# Substitutions in an antibody against a Runella LytTR protein

The target is an HTH LytTR-type domain-containing protein from Runella. Its modelled binding site consists mostly of strands, with some loop and helix residues.

Target sequence: MNALTYPPSPLLVKTPPQRKASIPKLTLPYMNRFVSIPINQILYIQSDVNYSNIYLKDGRRFLVAKTLKEYNQELKTYPFARIHKSFLVNLDSITSCDFPEYEVHLQNGLCLPIARRKRKVFQQVYHFFQRAHRIAS

Starting antibody Fv: VH: QVQLQQSGAELVRPGTSVKVSCKASGYTSTNQAIQWIKQRPGQGLEWIGVINPKYGTKDYNANFKGKATLTADKSSSIVYMQLSSLTSDDSAVYFCARNEIRSYRYLAYWGQGTTLTVSS VL: DVVMTQTPLSLPVSLGDQASISCSSSQSLLLDDDKSLVHWYLQKPGQSPKLLIYKASNRASGVPDRFSGSGSGTYFTLKISRVEAEDLGVYFCSQTKQFPFTFGGGTKLEIK

Co-folded model of the target and the binder:
């Protein structure tokens, strides 16, 4: 099972007196500066040759000199899935999946393809993710 | 069936602001994005932007940044579009639209349109 | 931005004629090997646009089979095998591969 989702019982998630966690952030090398963005604000990341476009829920986009493979590894512990050679998607940003058409639908109305080789694995991962969120709510 | 009901026509003066609403009814549609489209008289369709009424997630066409502001009432599935600093170029019919629930990004459902007239 | 170019701008027909409308894009609209994110709408006077064809070739629910779409990548065609009076209006193609979503300039189908 992938550690990106919450598999333990709701009790472990709600163990009292844990400090209120700060929102995890991703630091981006952008232009000649660094930008820190909350990971939960990422909709998806799209490859652009040797660059990646990071798309946020508020409509901002960051073109960064880092590959999708590198971001897939960096975001390994968060609920992201590499659904396509071109797309790394935040599972939190998916509103529905069209399994007959093998597409994910995002909160902003975009639709992204699920690569043929990823279809079975993604279906299992997404199903598990949905169950974990239903329990946690 | 999904229906999108928009607020009524507006006649306003230049330099003011206006707020147009779009309310979805029918199936449970709270997690579907609502898109806004402008149609000037005798001209084609221009995409303004998108907002998700449930999540507040939004994006804009660069041509409308600073002109249009999209907001949503998360509890009611009503979305709003505010147009600011109005000029005669803003006179148009404005549509809200969304995809089919079980499908994807085709604008299968359209509101009836809201006519905005900016007159001095 | 993806530019969508429609031709012709006006298409006069007699009822019963075959009609053909073209749309091209400034870049590929393939989502995957066999899917293009191009859609066709009809707008009748005083009405909202109505979806006819999605993903280049799929008829929307309730659309008569005299409407057909074809094409892939950068060039797309909408055909009407026998034009009826209810088919008159302005046709738009649209792409939804990327933001901003964009529309073709429209084709007015009208009686000669």
């Amino acid at each position: 099972m992938n550690a990106l989702t919450y598999p333990p019982s709701p009790l472990l998630v709600k163990t009292p007196p844990q400090r209120k966690a700060s929102i995890p952030k991703l630091t981006l090398p952008y232009m000649n500066r660094f930008v820190s963005i909350p990971i939960n604000q990422i909709l998806y990341i799209q490859s652009d040759v040797n660059y990646s476009n990071i798309y946020l829920k508020d409509g901002r986009r960051f073109l960064v000199a880092k590959t999708l493979k590198e971001y897939n590894q960096e975001l390994k512990t968060y609920p992201f899935a590499r659904i396509h050679k071109s797309f790394l998607v935040n599972l939190d940003s998916i509103t529905s999946c069209d399994f007959p058409e093998y597409e994910v639908h995002l909160q902003n109305g975009l639709c992204l393809p699920i690569a043929r080789r990823k279809r079975k694995v993604f279906q299992q991962v997404y199903h598990f993710f949905q169950r974990a969120h239903r329990i946690a709510s | 069936q999904v229906q999108l009901q928009q607020s009524g026509a507006e006649l306003v003066r230049p330099g003011t602001s206006v707020k147009v609403s779009c309310k979805a009814s029918g199936y449970t549609s709270t997690n579907q994005a609502i898109q806004w489209i402008k149609q000037r008289p005798g001209q084609g369709l221009e995409w303004i932007g998108v907002i998700n009424p449930k999540y507040g997630t939004k994006d804009y066409n660069a041509n409308f940044k600073g002109k249009a502001t999209l907001t949503a009432d998360k509890s009611s599935s009503i979305v709003y579009m505010q147009l600011s600093s109005l000029t005669s170029d803003d006179s148009a019919v404005y549509f809200c639209a969304r995809n089919e629930i079980r499908s994807y990004r085709y604008l299968a459902y359209w509101g009836q349109g809201t006519t905005l007239t900016v007159s001095s | 931005d993806v530019v969508m170019t429609q031709t012709p701008l006006s298409l006069p027909v007699s009822l019963g004629d075959q009609a053909s409308i073209s749309c091209s894009s400034s870049q590929s609209l393939l989502l995957d090997d066999d899917k293009s994110l191009v859609h066709w709408y009809l707008q009748k006077p005083g009405q909202s646009p109505k979806l006819l064809i999605y993903k280049a070739s799929n008829r929307a629910s309730g659309v008569p089979d005299r409407f057909s779409g074809s094409g892939s990548g950068t060039y797309f065609t909408l055909k009407i095998s026998r034009v009826e009076a209810e088919d008159l209006g302005v046709y738009f193609c649209s792409q939804t591969k990327q933001f901003p979503f964009t529309f073709g300039g429209g084709t007015k189908l009208e009686i000669k």

All structures and binding outcomes here are computed, not measured. Numbering is sequential along each chain. Each step alters the current lead, the best design so far, and is compared with it.

## Step 1: heavy-chain Thr57Gln and Lys58Tyr

For binding, is this pair an upgrade or a downgrade?

Prediction: A large downgrade. In CDR-H2, Thr57 rests against target Leu43, Lys57, Gln107 and Asn108, while Lys58 forms backbone hydrogen bonds with target Lys57 and Gly59. The variant cannot be placed reliably, and neither substitution can be blamed alone.

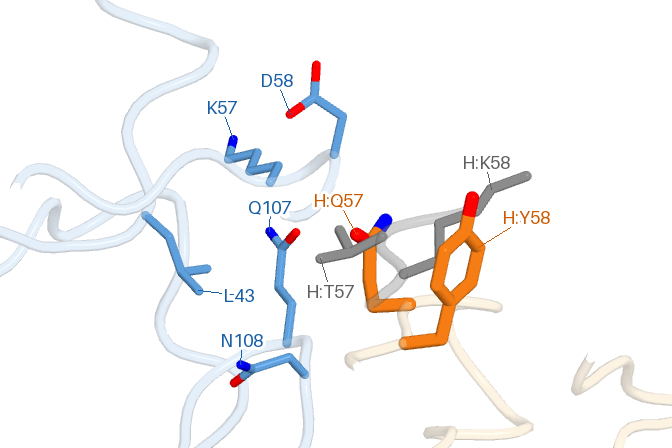
Heavy-chain Thr57Gln and Lys58Tyr, old side chains gray and new orange, with target Leu43, Lys57, Asp58, Gln107 and Asn108 in blue. Here and below, any dashes link polar atoms that lie close in one sampled model; the discussion ignores those that don't recur across predictions.

## Step 2: heavy-chain Thr57Val

How does Thr57Val affect binding?

Prediction: Improved binding, and this becomes the current lead. Valine gives up threonine's hydrogen bond to target Gln107 but touches the same residues. A compact, branched shape seems to matter more than the hydroxyl.

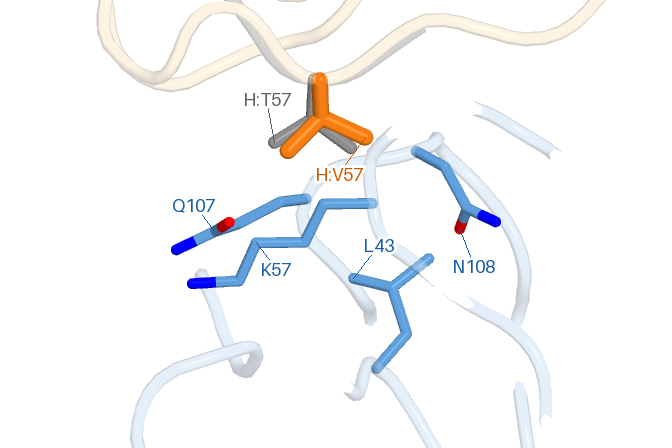
Heavy-chain Thr57Val with target Leu43, Lys57, Gln107 and Asn108.

## Step 3: heavy-chain Tyr55Phe and light-chain Gln98Leu

Does the antibody bind better with these substitutions?

Prediction: No, worse. Phenylalanine keeps tyrosine's CDR-H2 contact with target Gln107, while leucine loses glutamine's faint CDR-L3 contact with target Leu110. Both remove polar groups, but their effects cannot be separated.

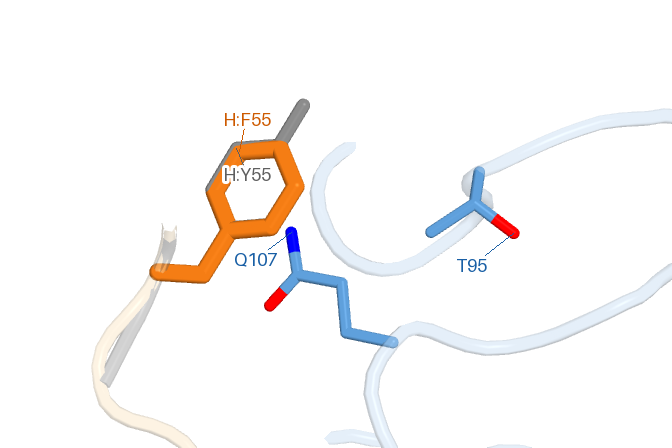
Heavy-chain Tyr55Phe with target Thr95 and Gln107.

## Step 4: heavy-chain Ser103Asn

True or false: Ser103Asn would favor binding?

Prediction: False; it would disfavor binding. Neither residue at this CDR-H3 position steadily touches the target. Heavy-chain Ala33 loses contact with target Asn108, and light-chain Asp32 loses its hydrogen bond to target His84, suggesting an indirect effect.

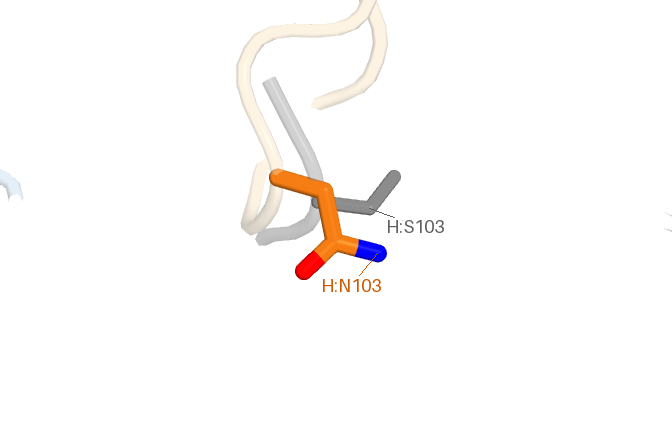
Heavy-chain Ser103Asn, with no target residue close enough to draw.

## Step 5: heavy-chain Tyr55Pro

Is Tyr55Pro an upgrade or a downgrade for binding?

Prediction: An upgrade, and it is carried forward. Proline lies against target Gln107 as tyrosine does, so the contacts do not explain the gain. Its restricted backbone may steady CDR-H2.

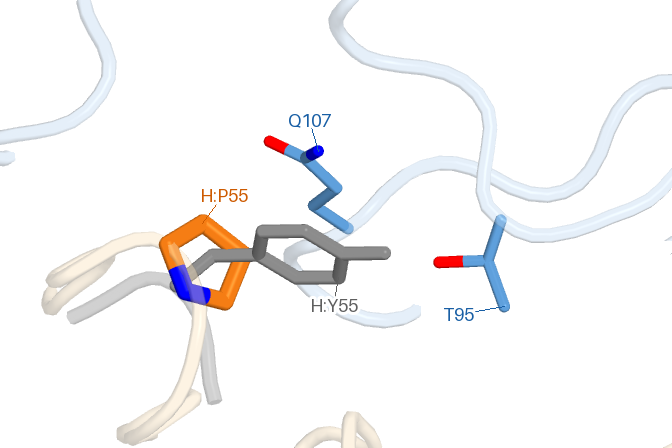
Heavy-chain Tyr55Pro with target Thr95 and Gln107.

## Step 6: light-chain Asp32Ser

What is the binding outcome of Asp32Ser?

Prediction: Greatly impaired binding. In CDR-L1, aspartate hydrogen-bonds to target His84 and sits against Pro113. Serine, perhaps too short to reach, makes no lasting contact, and light-chain Lys35 loses its packing against target Glu103.

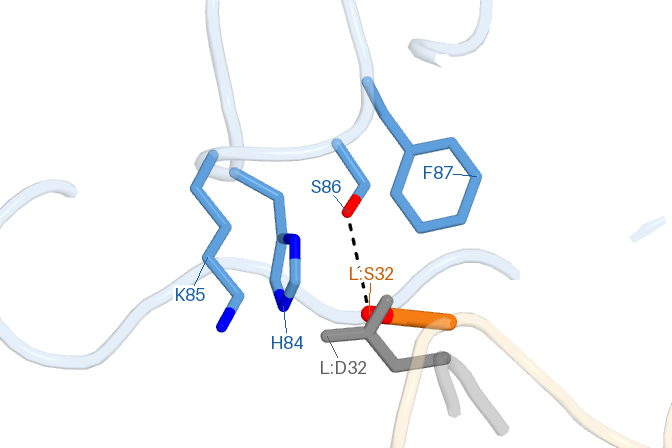
Light-chain Asp32Ser, the old binder overlaid on the new pose, with target His84, Lys85, Ser86 and Phe87.

## Step 7: heavy-chain Tyr104Gly and light-chain Asp32Asn

Does the antibody bind better with this pair?

Prediction: Yes, better, and both join the current lead. In CDR-H3, glycine only grazes target His105, giving up tyrosine's packing against Asp98 and His105 and its hydrogen bond to the Cys97 backbone.

Light-chain Asn32 stays against target Pro113 and trades the His84 hydrogen bond for bonds to the Tyr102 and Ile114 backbone, plausibly because an amide can donate as well as accept. Light-chain Asp34 gains a salt bridge to target Arg116, while light-chain Leu31 leaves target Cys111 and Leu112. Neither substitution can be credited alone.

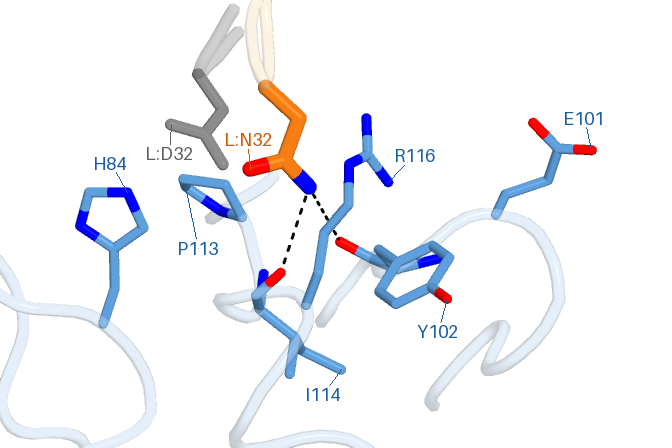
Light-chain Asp32Asn with target His84, Glu101, Tyr102, Pro113, Ile114 and Arg116.

## Step 8: light-chain Phe99Ser

True or false: Phe99Ser would favor binding?

Prediction: False; it would strongly disfavor binding. This CDR-L3 ring covers target Asn108 and Leu110, whereas serine only brushes Leu110. Light-chain Asn32 and Asp34 also lose their links to target Tyr102 and Arg116. New packing elsewhere apparently cannot replace the ring.

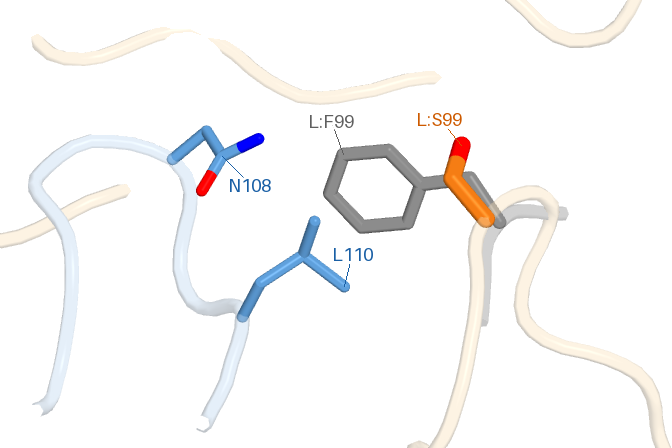
Light-chain Phe99Ser with target Asn108 and Leu110.

## Step 9: light-chain Lys97Arg

For binding, is Lys97Arg an upgrade or a downgrade?

Prediction: Neither; a sideways move that is not kept. This CDR-L3 position stays positive and peripheral, skimming target Cys111 instead of Leu110. Heavy-chain Ile101 gains contact with target His105, without evident benefit.

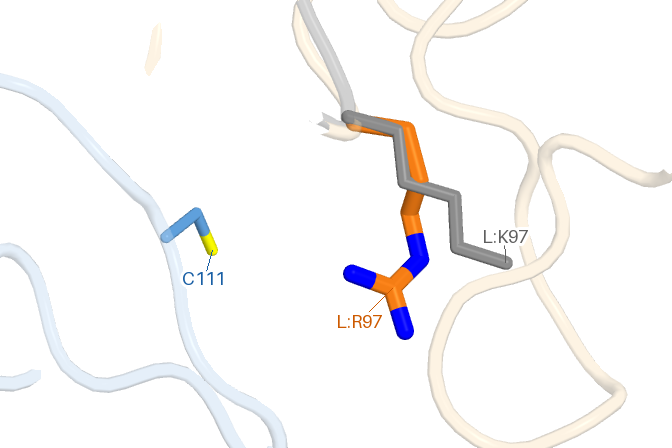
Light-chain Lys97Arg with target Cys111.

## Step 10: heavy-chain Asn52Phe and Pro55Ala

How do these substitutions affect binding?

Prediction: Severely impaired binding. In CDR-H2, Asn52 hydrogen-bonds to the backbone of target Gln107, and Pro55 leans on that residue. Phenylalanine's side chain cannot make this bond and alanine may loosen the loop, but the variant has no dependable pose, leaving the cause uncertain.

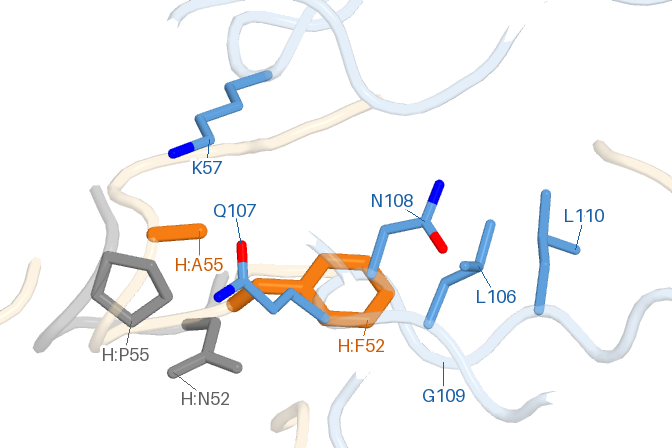
Heavy-chain Asn52Phe and Pro55Ala overlaid on the earlier pose, with target Lys57 and Leu106 through Leu110.

## Step 11: light-chain Leu37Lys

Does the antibody bind better with Leu37Lys?

Prediction: No, worse. In CDR-L1, leucine hardly reaches target Cys111, while lysine forms a salt bridge with Glu103. However, light-chain Leu31 loses target Glu103, and light-chain Asn32 loses target Tyr102 and Pro113. The new bridge seems to cost more than it adds.

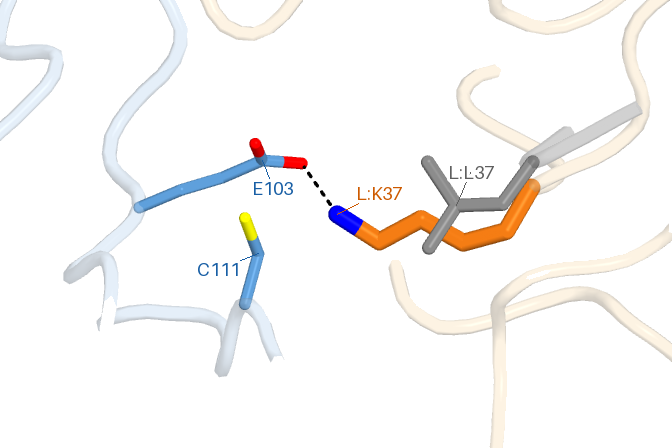
Light-chain Leu37Lys with target Glu103 and Cys111.

## Step 12: light-chain Asp34Glu

True or false: Asp34Glu would favor binding?

Prediction: False; binding would be about the same, so aspartate stays. Either acid bridges from CDR-L1 to target Arg116, suggesting tolerance for length, although light-chain Asn32 loses its bond to target Tyr102.

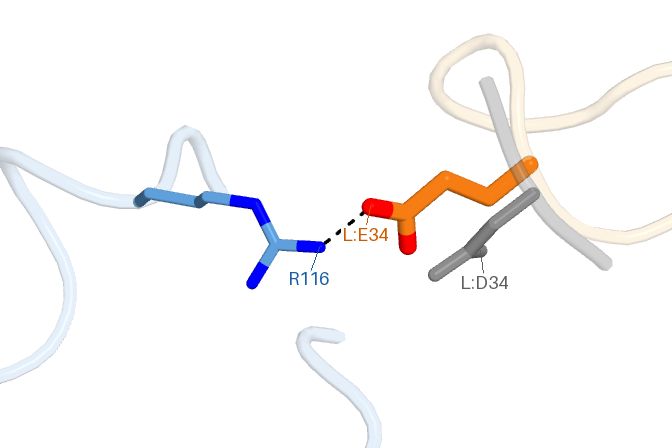
Light-chain Asp34Glu with target Arg116.

## Step 13: light-chain Phe101His

Is Phe101His an upgrade or a downgrade for binding?

Prediction: A downgrade. This CDR-L3 phenylalanine presses against target Leu110, which histidine scarcely meets, and light-chain Asp34 loses its bridge to target Arg116. A more polar ring probably suits leucine less well.

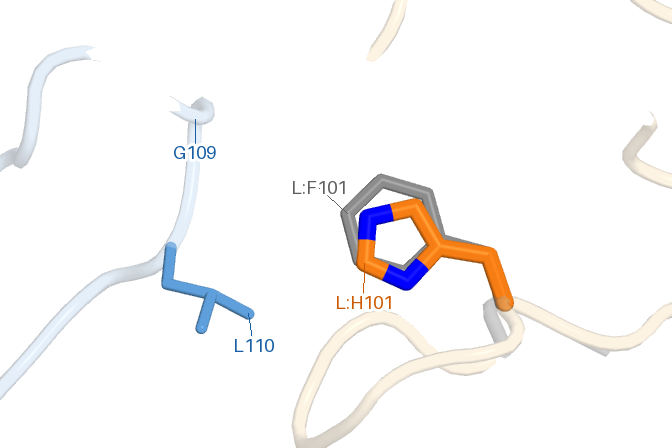
Light-chain Phe101His with target Gly109 and Leu110.

## Step 14: light-chain Phe99Asn

What is the binding outcome of Phe99Asn?

Prediction: Greatly impaired binding. No trustworthy pose emerges, so the new contacts are unknown. A small amide presumably cannot replace the ring's broad surface against target Asn108 and Leu110.

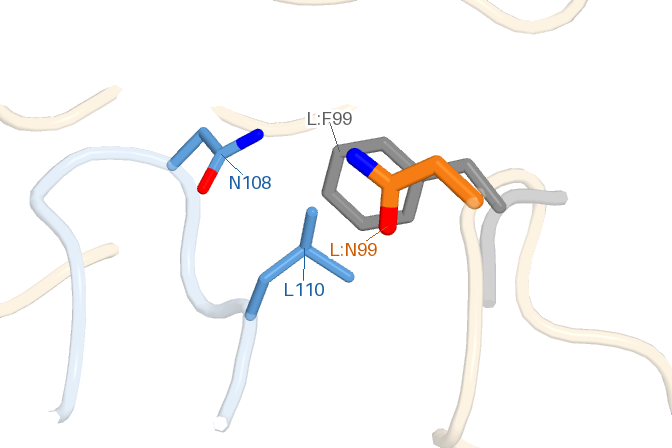
Light-chain Phe99Asn with target Asn108 and Leu110.

## Step 15: light-chain Phe99Pro

Does the antibody bind better with Phe99Pro?

Prediction: No, far worse. Packing against target Asn108 and Leu110 gives way to glancing contact with Tyr44 and Leu110. The antibody shifts, rearranging heavy-chain contacts and breaking the bond from light-chain Asn32 to target Tyr102. Being nonpolar is apparently not enough here.

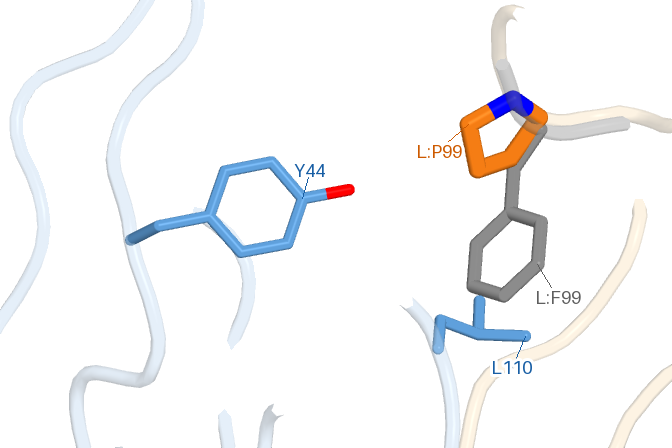
Light-chain Phe99Pro, the old binder overlaid on the new pose, with target Tyr44 and Leu110.

## Which design comes out best?

The lead from step 7 carries heavy-chain Tyr55Pro, Thr57Val and Tyr104Gly with light-chain Asp32Asn. It is predicted to bind far better than the start, with a confidently modelled interface.

Final sequence: VH: QVQLQQSGAELVRPGTSVKVSCKASGYTSTNQAIQWIKQRPGQGLEWIGVINPKPGVKDYNANFKGKATLTADKSSSIVYMQLSSLTSDDSAVYFCARNEIRSGRYLAYWGQGTTLTVSS VL: DVVMTQTPLSLPVSLGDQASISCSSSQSLLLNDDKSLVHWYLQKPGQSPKLLIYKASNRASGVPDRFSGSGSGTYFTLKISRVEAEDLGVYFCSQTKQFPFTFGGGTKLEIK

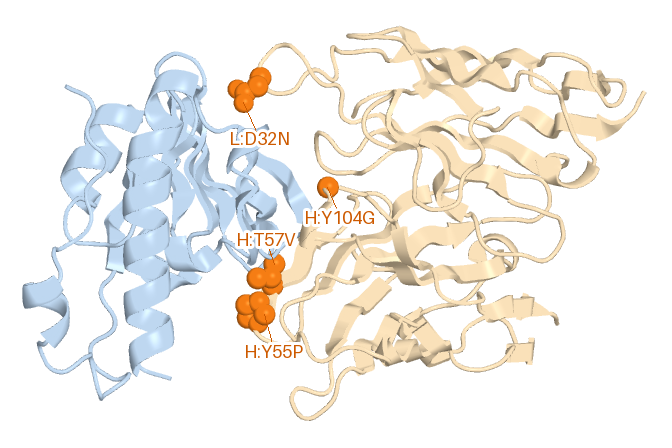
The final complex, target pale blue and antibody pale orange, with side chains that differ from the start as orange spheres.

## What does this target want from a binder?

The predictions favor nonpolar aromatic rings at light-chain 99 and 101, against target Leu110. Around target Gln107 and Asn108, they favor compact heavy-chain Pro55 and Val57, with hydrogen-bonding Asn52 retained and the Lys58 backbone paired with target Lys57 and Gly59.

The favored polar contacts join light-chain Asn32 to the target backbone, an acid at light-chain 34 to target Arg116, and light-chain Lys35 and Lys55 to target Glu103. Support for Asn32 comes only alongside heavy-chain Gly104.

The predictions argue against shrinking light-chain 32 or 99, making light-chain 101 more polar, or introducing light-chain Lys37 or heavy-chain Asn103. Even a position with little target contact can disturb the residues that carry the interface.